A lysine on a loop of the target, a CoA-binding domain-containing protein, lies at the heart of this site, where the heavy and light CDR3 loops of an antibody Fv both reach it. Nothing here is measured: structures and outcomes alike are computed.

Target sequence: MQDLINEFISQKRFAIVGATDDPQKYGNEIFKNLRSRGYEVYPVNPRLKELEGSKCYPTLSDIPVKVDVVDIVVPPTVAEEVVKEAKRLGLECIWLQPGAESEAIVSFCQENGMKVVYNVCVMMN

Starting Fv: VH: DVKLQESGGGLVQPGGSLKLSCAASGFTLKKDQMSWVRQTPEKRLEWVAYINGVGGESYYPDTVKGRFTISRDNAKNTLYLQMNSLKEDTAMYYCARVVFFKADDPSMDVWGAGTTVTVSS VL: DIQMTQSPSSLSASLGGKVTITCKASQDIYGYLAWYQHKPGKGPRLLIHYASTLQPGIPSRFSGSGSGRDYSFSISNLEPEDIATYYCLQQEYRETFGGGTKLEIK

Binder residues carry H: (heavy chain) or L: (light chain), and residues without a prefix are the target's. Numbering is sequential along each chain, not by an antibody scheme. Each mutant is made from and compared with the parent, the best design so far.

At the start, the lysine, Lys25, lies against H:Phe100, H:Asp104 and H:Pro106 of CDR-H3. CDR-H2 faces Pro23, Gln24, Glu29 and Lys32, while CDR-L3 runs past Asp21, Asp22 and Arg47.

Together, H:Y59K in CDR-H2 and L:R94Y and L:E95Q in CDR-L3 are predicted to disfavor binding. H:Lys59 still touches Pro23 but lacks the tyrosine's hydrogen bond to Lys32, and framework residue H:Trp47 leaves Gln24. L:Tyr94 keeps the backbone hydrogen bond to Asp22, L:Gln95 gains a bond to Gln24, and the L:Glu92 backbone gains one to Lys25. A positive charge near Lys32 may outweigh these gains, though no replacement is isolated. The starting design remains the parent.

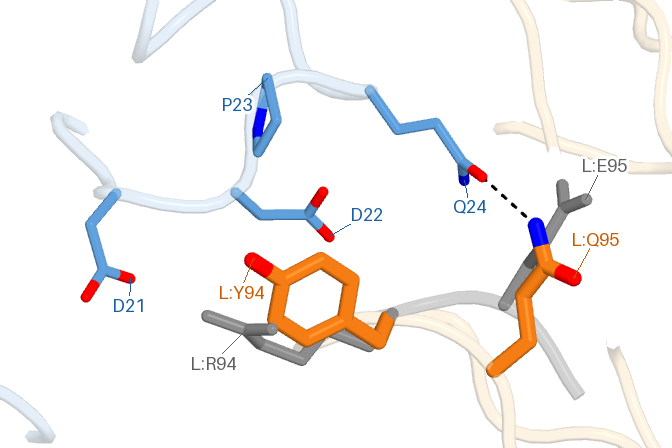
L:R94Y and L:E95Q beside Asp22 and Gln24, with old side chains gray, new ones orange and target residues blue. The close-ups each come from a single predicted structure, whose polar contacts are dashed; the text goes by what most predictions agree on, which may be fewer bonds.

The CDR-H3 replacement H:A103D weakens predicted binding and is dropped. The alanine fits against Val74, Gly99 and Ala100, whereas the aspartate lies against Tyr26, Gln97 and Pro98. Its neighbor H:Asp104 loses close contact with Lys25 and Tyr26, including a hydrogen bond to the Tyr26 backbone. The alanine's nonpolar niche probably suits a carboxylate poorly, so the loop rearranges.

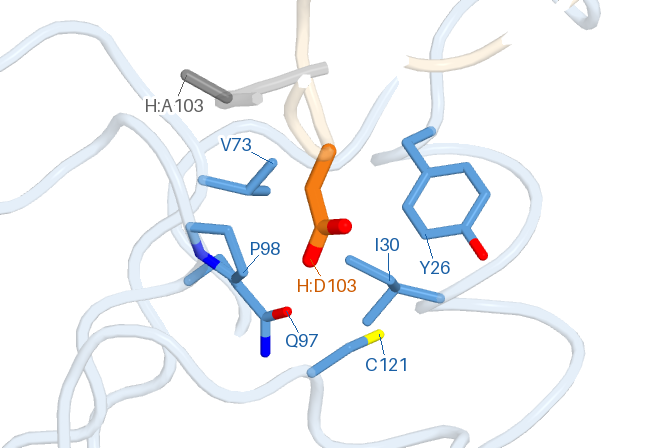
H:A103D near Tyr26, Gln97 and Pro98, with the old binder laid onto the new pose.

The takeaway for L:E92K in CDR-L3 is that predicted binding deteriorates sharply. The parent's glutamate forms a salt bridge with Arg47, and a lysine would presumably turn that attraction into repulsion. The mutant cannot be placed reliably on the target, so its contacts are unknown. The glutamate stays.

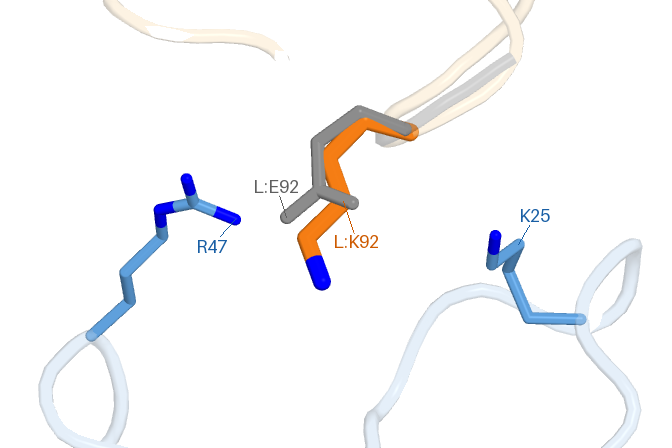
L:E92K near Lys25 and Arg47, with the mutant laid onto the parent's pose.

With H:V54F in CDR-H2, modelled binding appears enhanced. The valine only grazes Glu29, but the phenylalanine rests against Glu29, Met123 and Met124, and the backbones of H:Gly53 and H:Phe54 now hydrogen-bond to Glu29. Flexible, nonpolar methionines are good partners for an aromatic ring, which likely covers surface the valine cannot reach. This mutant becomes the parent.

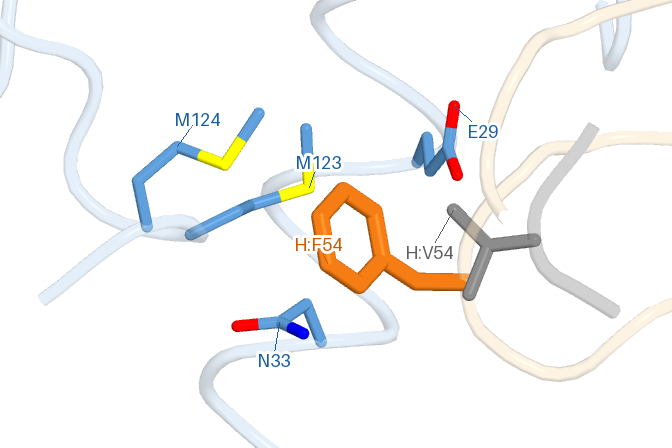
H:V54F with Glu29, Met123 and Met124.

Combining H:F54Y and H:Y59N in CDR-H2 with L:Y30S in CDR-L1 is predicted to disfavor binding strongly. H:Tyr54 holds on to Glu29 and Met124 but not Met123. H:Asn59 touches Pro23 without bonding to Lys32, and L:Ser30 gives up the tyrosine's faint contact with Arg47. Trading two aromatic rings for small polar groups may leave the interface less covered, but the effects cannot be separated. None is kept.

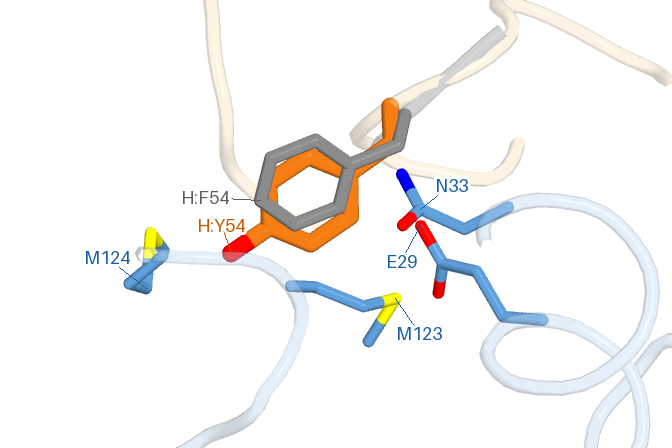
H:F54Y with Glu29, Asn33, Met123 and Met124.

The CDR-H2 pair H:F54Y and H:E57D weakens computed binding. Here H:Tyr54 retains all the phenylalanine's partners, while H:Asp57 merely brushes Lys32, with which the glutamate makes a salt bridge. Aspartate is one methylene shorter, so lost reach is the likelier cause, despite a new bond from the L:Glu95 backbone to Gln24. The parent stands.

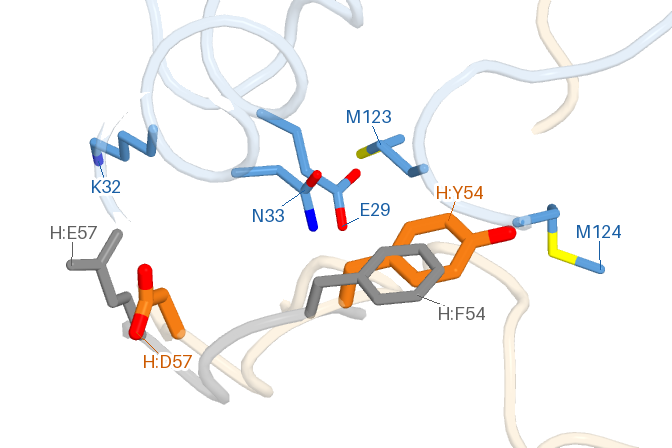
H:F54Y and H:E57D with Glu29, Lys32, Met123 and Met124.

For H:N52M and H:Y59F in CDR-H2 with H:K102S in CDR-H3, the takeaway is that predicted binding deteriorates. H:Asn52 lies against Glu29, but the methionine turns to Gln24, and both H:Gln33 and H:Gly53 lose their hydrogen bonds to Glu29. H:Phe59 keeps Pro23 but has no hydroxyl for Lys32. H:Ser102, like the lysine, only skims the surface near Pro75. The looser hold on Glu29 is a plausible cause, and the set is discarded.

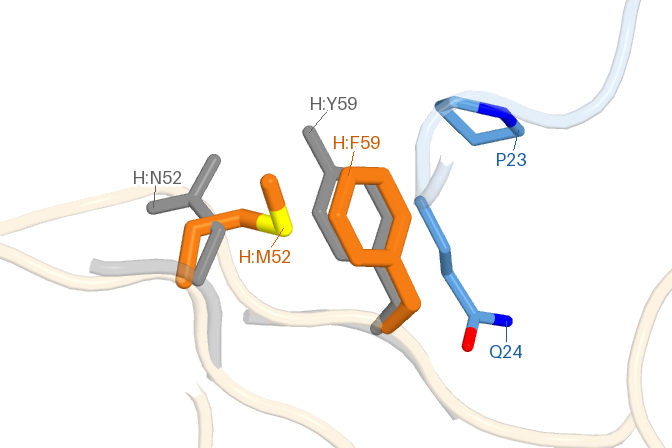
H:Y59F and H:N52M near Pro23 and Gln24, with the old binder laid onto the new pose.

In the presence of H:N52Q and H:G55L in CDR-H2 and L:Q91S in CDR-L3, computed binding appears enhanced. The longer H:Gln52 stays against Glu29 and adds hydrogen bonds to Asn28 and the Pro23 backbone. Where the glycine has no lasting contact, H:Leu55 lies along Glu29, Lys32 and Asn33, with its backbone bonded to Glu29. L:Ser91 preserves the backbone bond to Lys25. Fuller coverage of the helix probably explains the gain, though credit belongs to the set. All three pass into the parent.

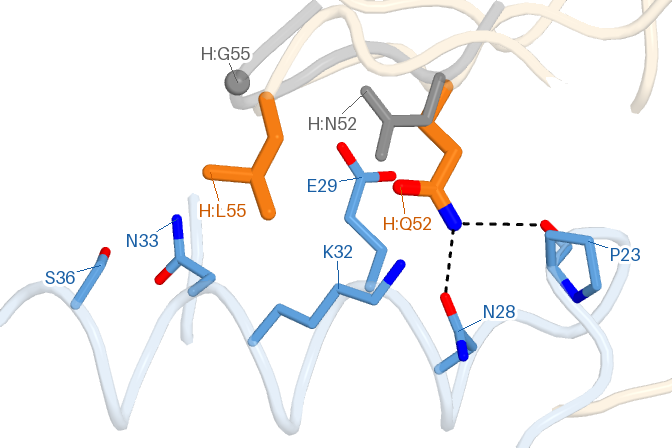
H:N52Q and H:G55L with Pro23, Asn28, Glu29, Lys32 and Asn33.

H:K31L, H:Q52Y and H:F100Y, one in each heavy-chain CDR, are predicted to disfavor binding strongly. H:Leu31 loses the lysine's contact with Met124. H:Tyr52 still bonds to the Pro23 backbone but abandons Asn28 and Glu29, and H:Tyr100 exchanges contact with Lys25 for a bond to the Gln24 backbone. The binder shifts on the target, and H:Gly53 and H:Phe54 come away from Glu29, perhaps because the added bulk does not fit. The parent is unchanged.

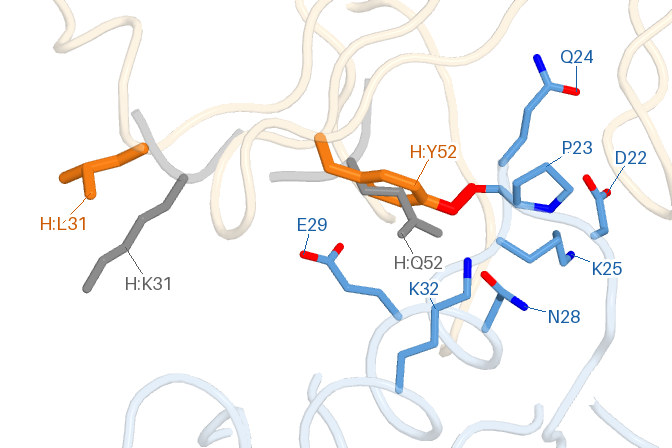
H:Q52Y and H:K31L with Pro23, Asn28 and Glu29.

The CDR-H2 replacement H:Y59W, paired with L:E92D in CDR-L3, strengthens predicted binding. The tryptophan sits against Pro23 without the tyrosine's hydrogen bond to Lys32, so that bond appears dispensable. The aspartate maintains the salt bridge to Arg47. A broader ring may suit the proline, but the contacts do not explain the gain or show which replacement provides it. Both are carried forward.

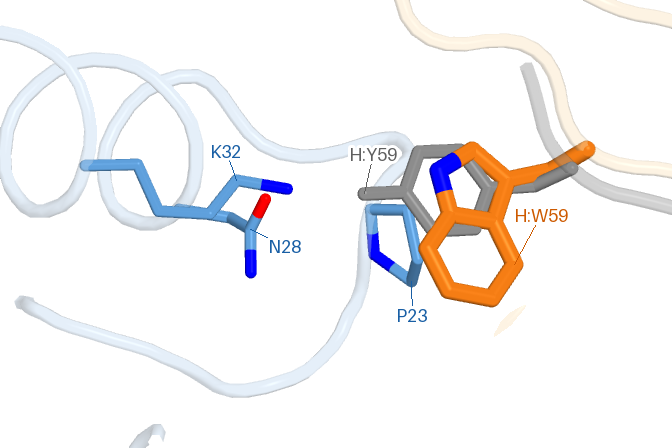
H:Y59W with Pro23, Asn28 and Lys32.

The takeaway for H:Q33A in CDR-H1, H:K102Y in CDR-H3 and L:E95L in CDR-L3 is that predicted binding holds about steady. H:Ala33 loses the glutamine's hydrogen bond, which in this parent goes to the Gln24 backbone. H:Tyr102 covers Pro75 and Pro76 as the lysine now does, and L:Leu95 leans on Gln24 while keeping the backbone bond to it. Small gains and losses may cancel. The parent is retained.

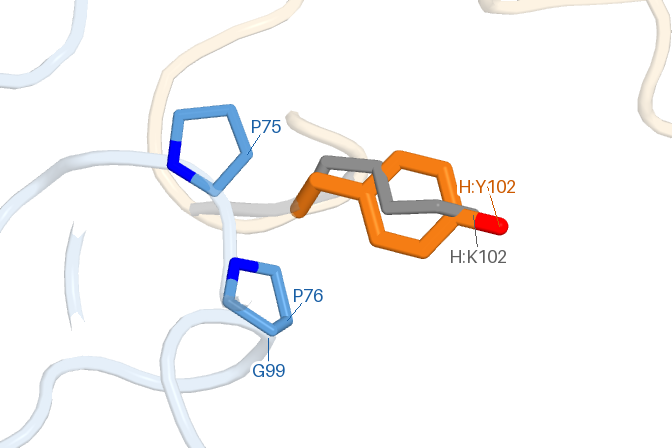
H:K102Y with Pro75, Pro76 and Gly99.

With H:Y50H and H:L55P in CDR-H2 and H:P106G in CDR-H3, modelled binding appears diminished. H:His50 stays on Gln24 and adds a bond to the Pro23 backbone. H:Pro55, having no backbone NH, loses the leucine's bond to Glu29 and touches only Lys32. H:Gly106 releases Lys25, and H:Asp104 parts from Tyr26, possibly because glycine loosens the loop. Either backbone change could be responsible, and none of the three is adopted.

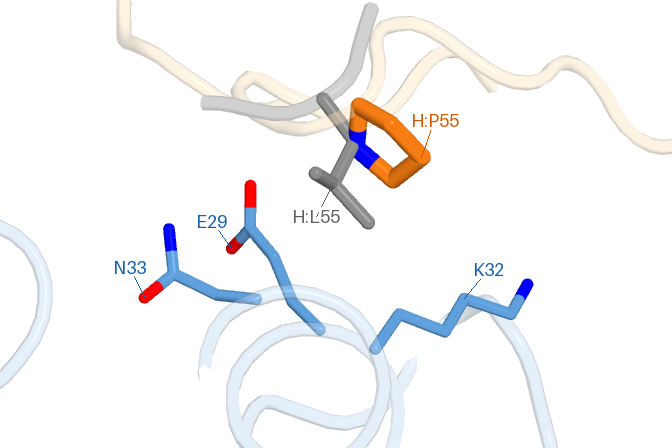
H:L55P with Glu29, Lys32 and Asn33.

H:G53K in CDR-H2, along with L:Y93K and L:R94L in CDR-L3, is expected to disfavor binding. H:Lys53 and L:Leu94 keep their backbone bonds to Glu29 and Asp22, respectively. However, L:Tyr93 lies across Asp21 and Asp22, whereas the lysine hardly reaches Asp22 despite its complementary charge. H:Lys31 also loses Met124, and L:Glu95 its bond to Gln24. The ring's coverage may matter more here than charge, though it is not tested alone. The parent stays.

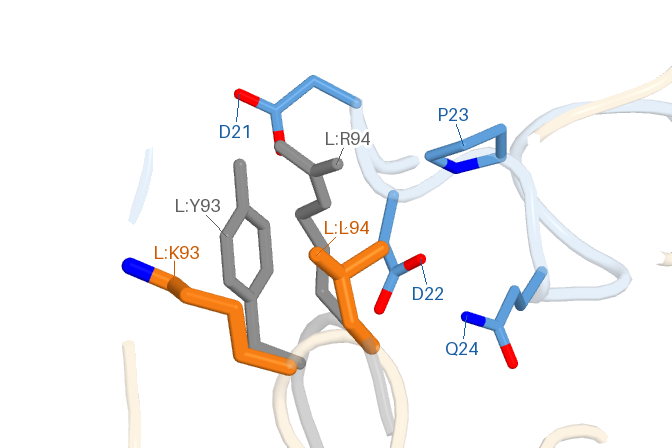
L:R94L and L:Y93K with Asp21, Asp22 and Pro23.

The CDR-H2 replacement H:F54Y on its own leaves predicted binding about as it is. The tyrosine matches the phenylalanine's contacts with Tyr26, Glu29, Met123 and Met124, and adds Cys121. The hydroxyl seems tolerated, which suggests that the earlier H:F54Y mutants suffer from their other replacements, although their parent differs. H:Phe54 is kept.

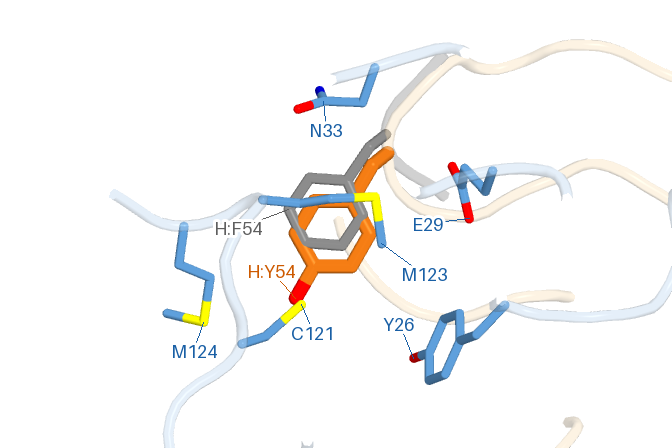
H:F54Y with Tyr26, Glu29, Cys121, Met123 and Met124.

For L:S91R in CDR-L3, the takeaway is that predicted binding deteriorates greatly. The backbone bond to Lys25 survives, and only the bond from H:Gln33 to the Gln24 backbone disappears, which hardly accounts for so large a drop. Since glutamine and serine are both accommodated, a long, positive side chain near Lys25 may be the difficulty. The serine stays.

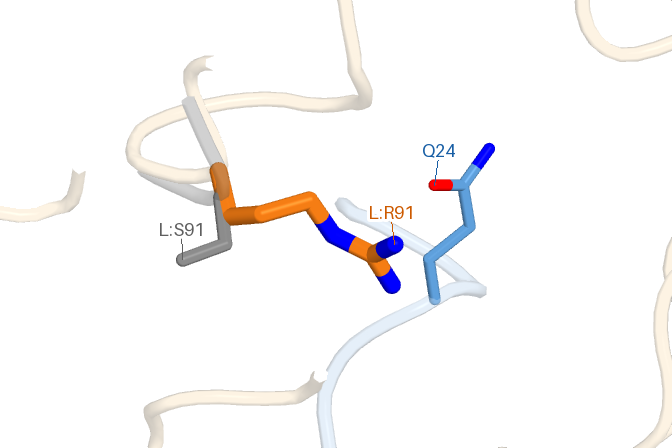
L:S91R with Gln24.

The best design overall carries H:N52Q, H:V54F, H:G55L, H:Y59W, L:Q91S and L:E92D. It is predicted to bind far better than the starting Fv, and its interface is modelled with confidence.

Final Fv: VH: DVKLQESGGGLVQPGGSLKLSCAASGFTLKKDQMSWVRQTPEKRLEWVAYIQGFLGESWYPDTVKGRFTISRDNAKNTLYLQMNSLKEDTAMYYCARVVFFKADDPSMDVWGAGTTVTVSS VL: DIQMTQSPSSLSASLGGKVTITCKASQDIYGYLAWYQHKPGKGPRLLIHYASTLQPGIPSRFSGSGSGRDYSFSISNLEPEDIATYYCLQSDYRETFGGGTKLEIK

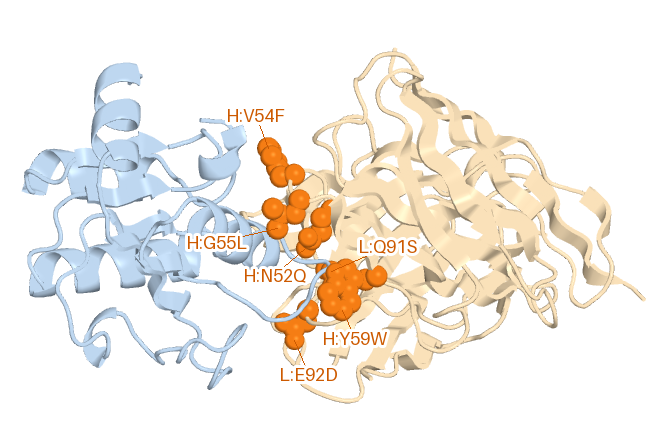
The whole final complex, with the target pale blue, the binder pale orange and side chains that differ from the start as orange spheres.

The predictions favor a CDR-H2 that covers the helix around Glu29 and offers it backbone hydrogen bonds. The clearest preference is an aromatic ring, phenylalanine or tyrosine, at H:54 against Met123 and Met124. Combined replacements also support glutamine at H:52, leucine at H:55, a glutamate at H:57 long enough to reach Lys32, and tryptophan at H:59 against Pro23.

Around Lys25, the favored designs keep a small nonpolar H:Ala103, with H:Asp104 bonded to the backbone of Tyr26 and Gly27 and flanked by H:Phe100 and H:Pro106. CDR-L3 does best with an uncharged residue at L:91, an acid at L:92 for Arg47, and probably tyrosine at L:93. The predictions argue most strongly against arginine at L:91 and lysine at L:92, and also against aspartate at H:103 and combinations that pull CDR-H2 off Glu29 or H:Asp104 off Tyr26.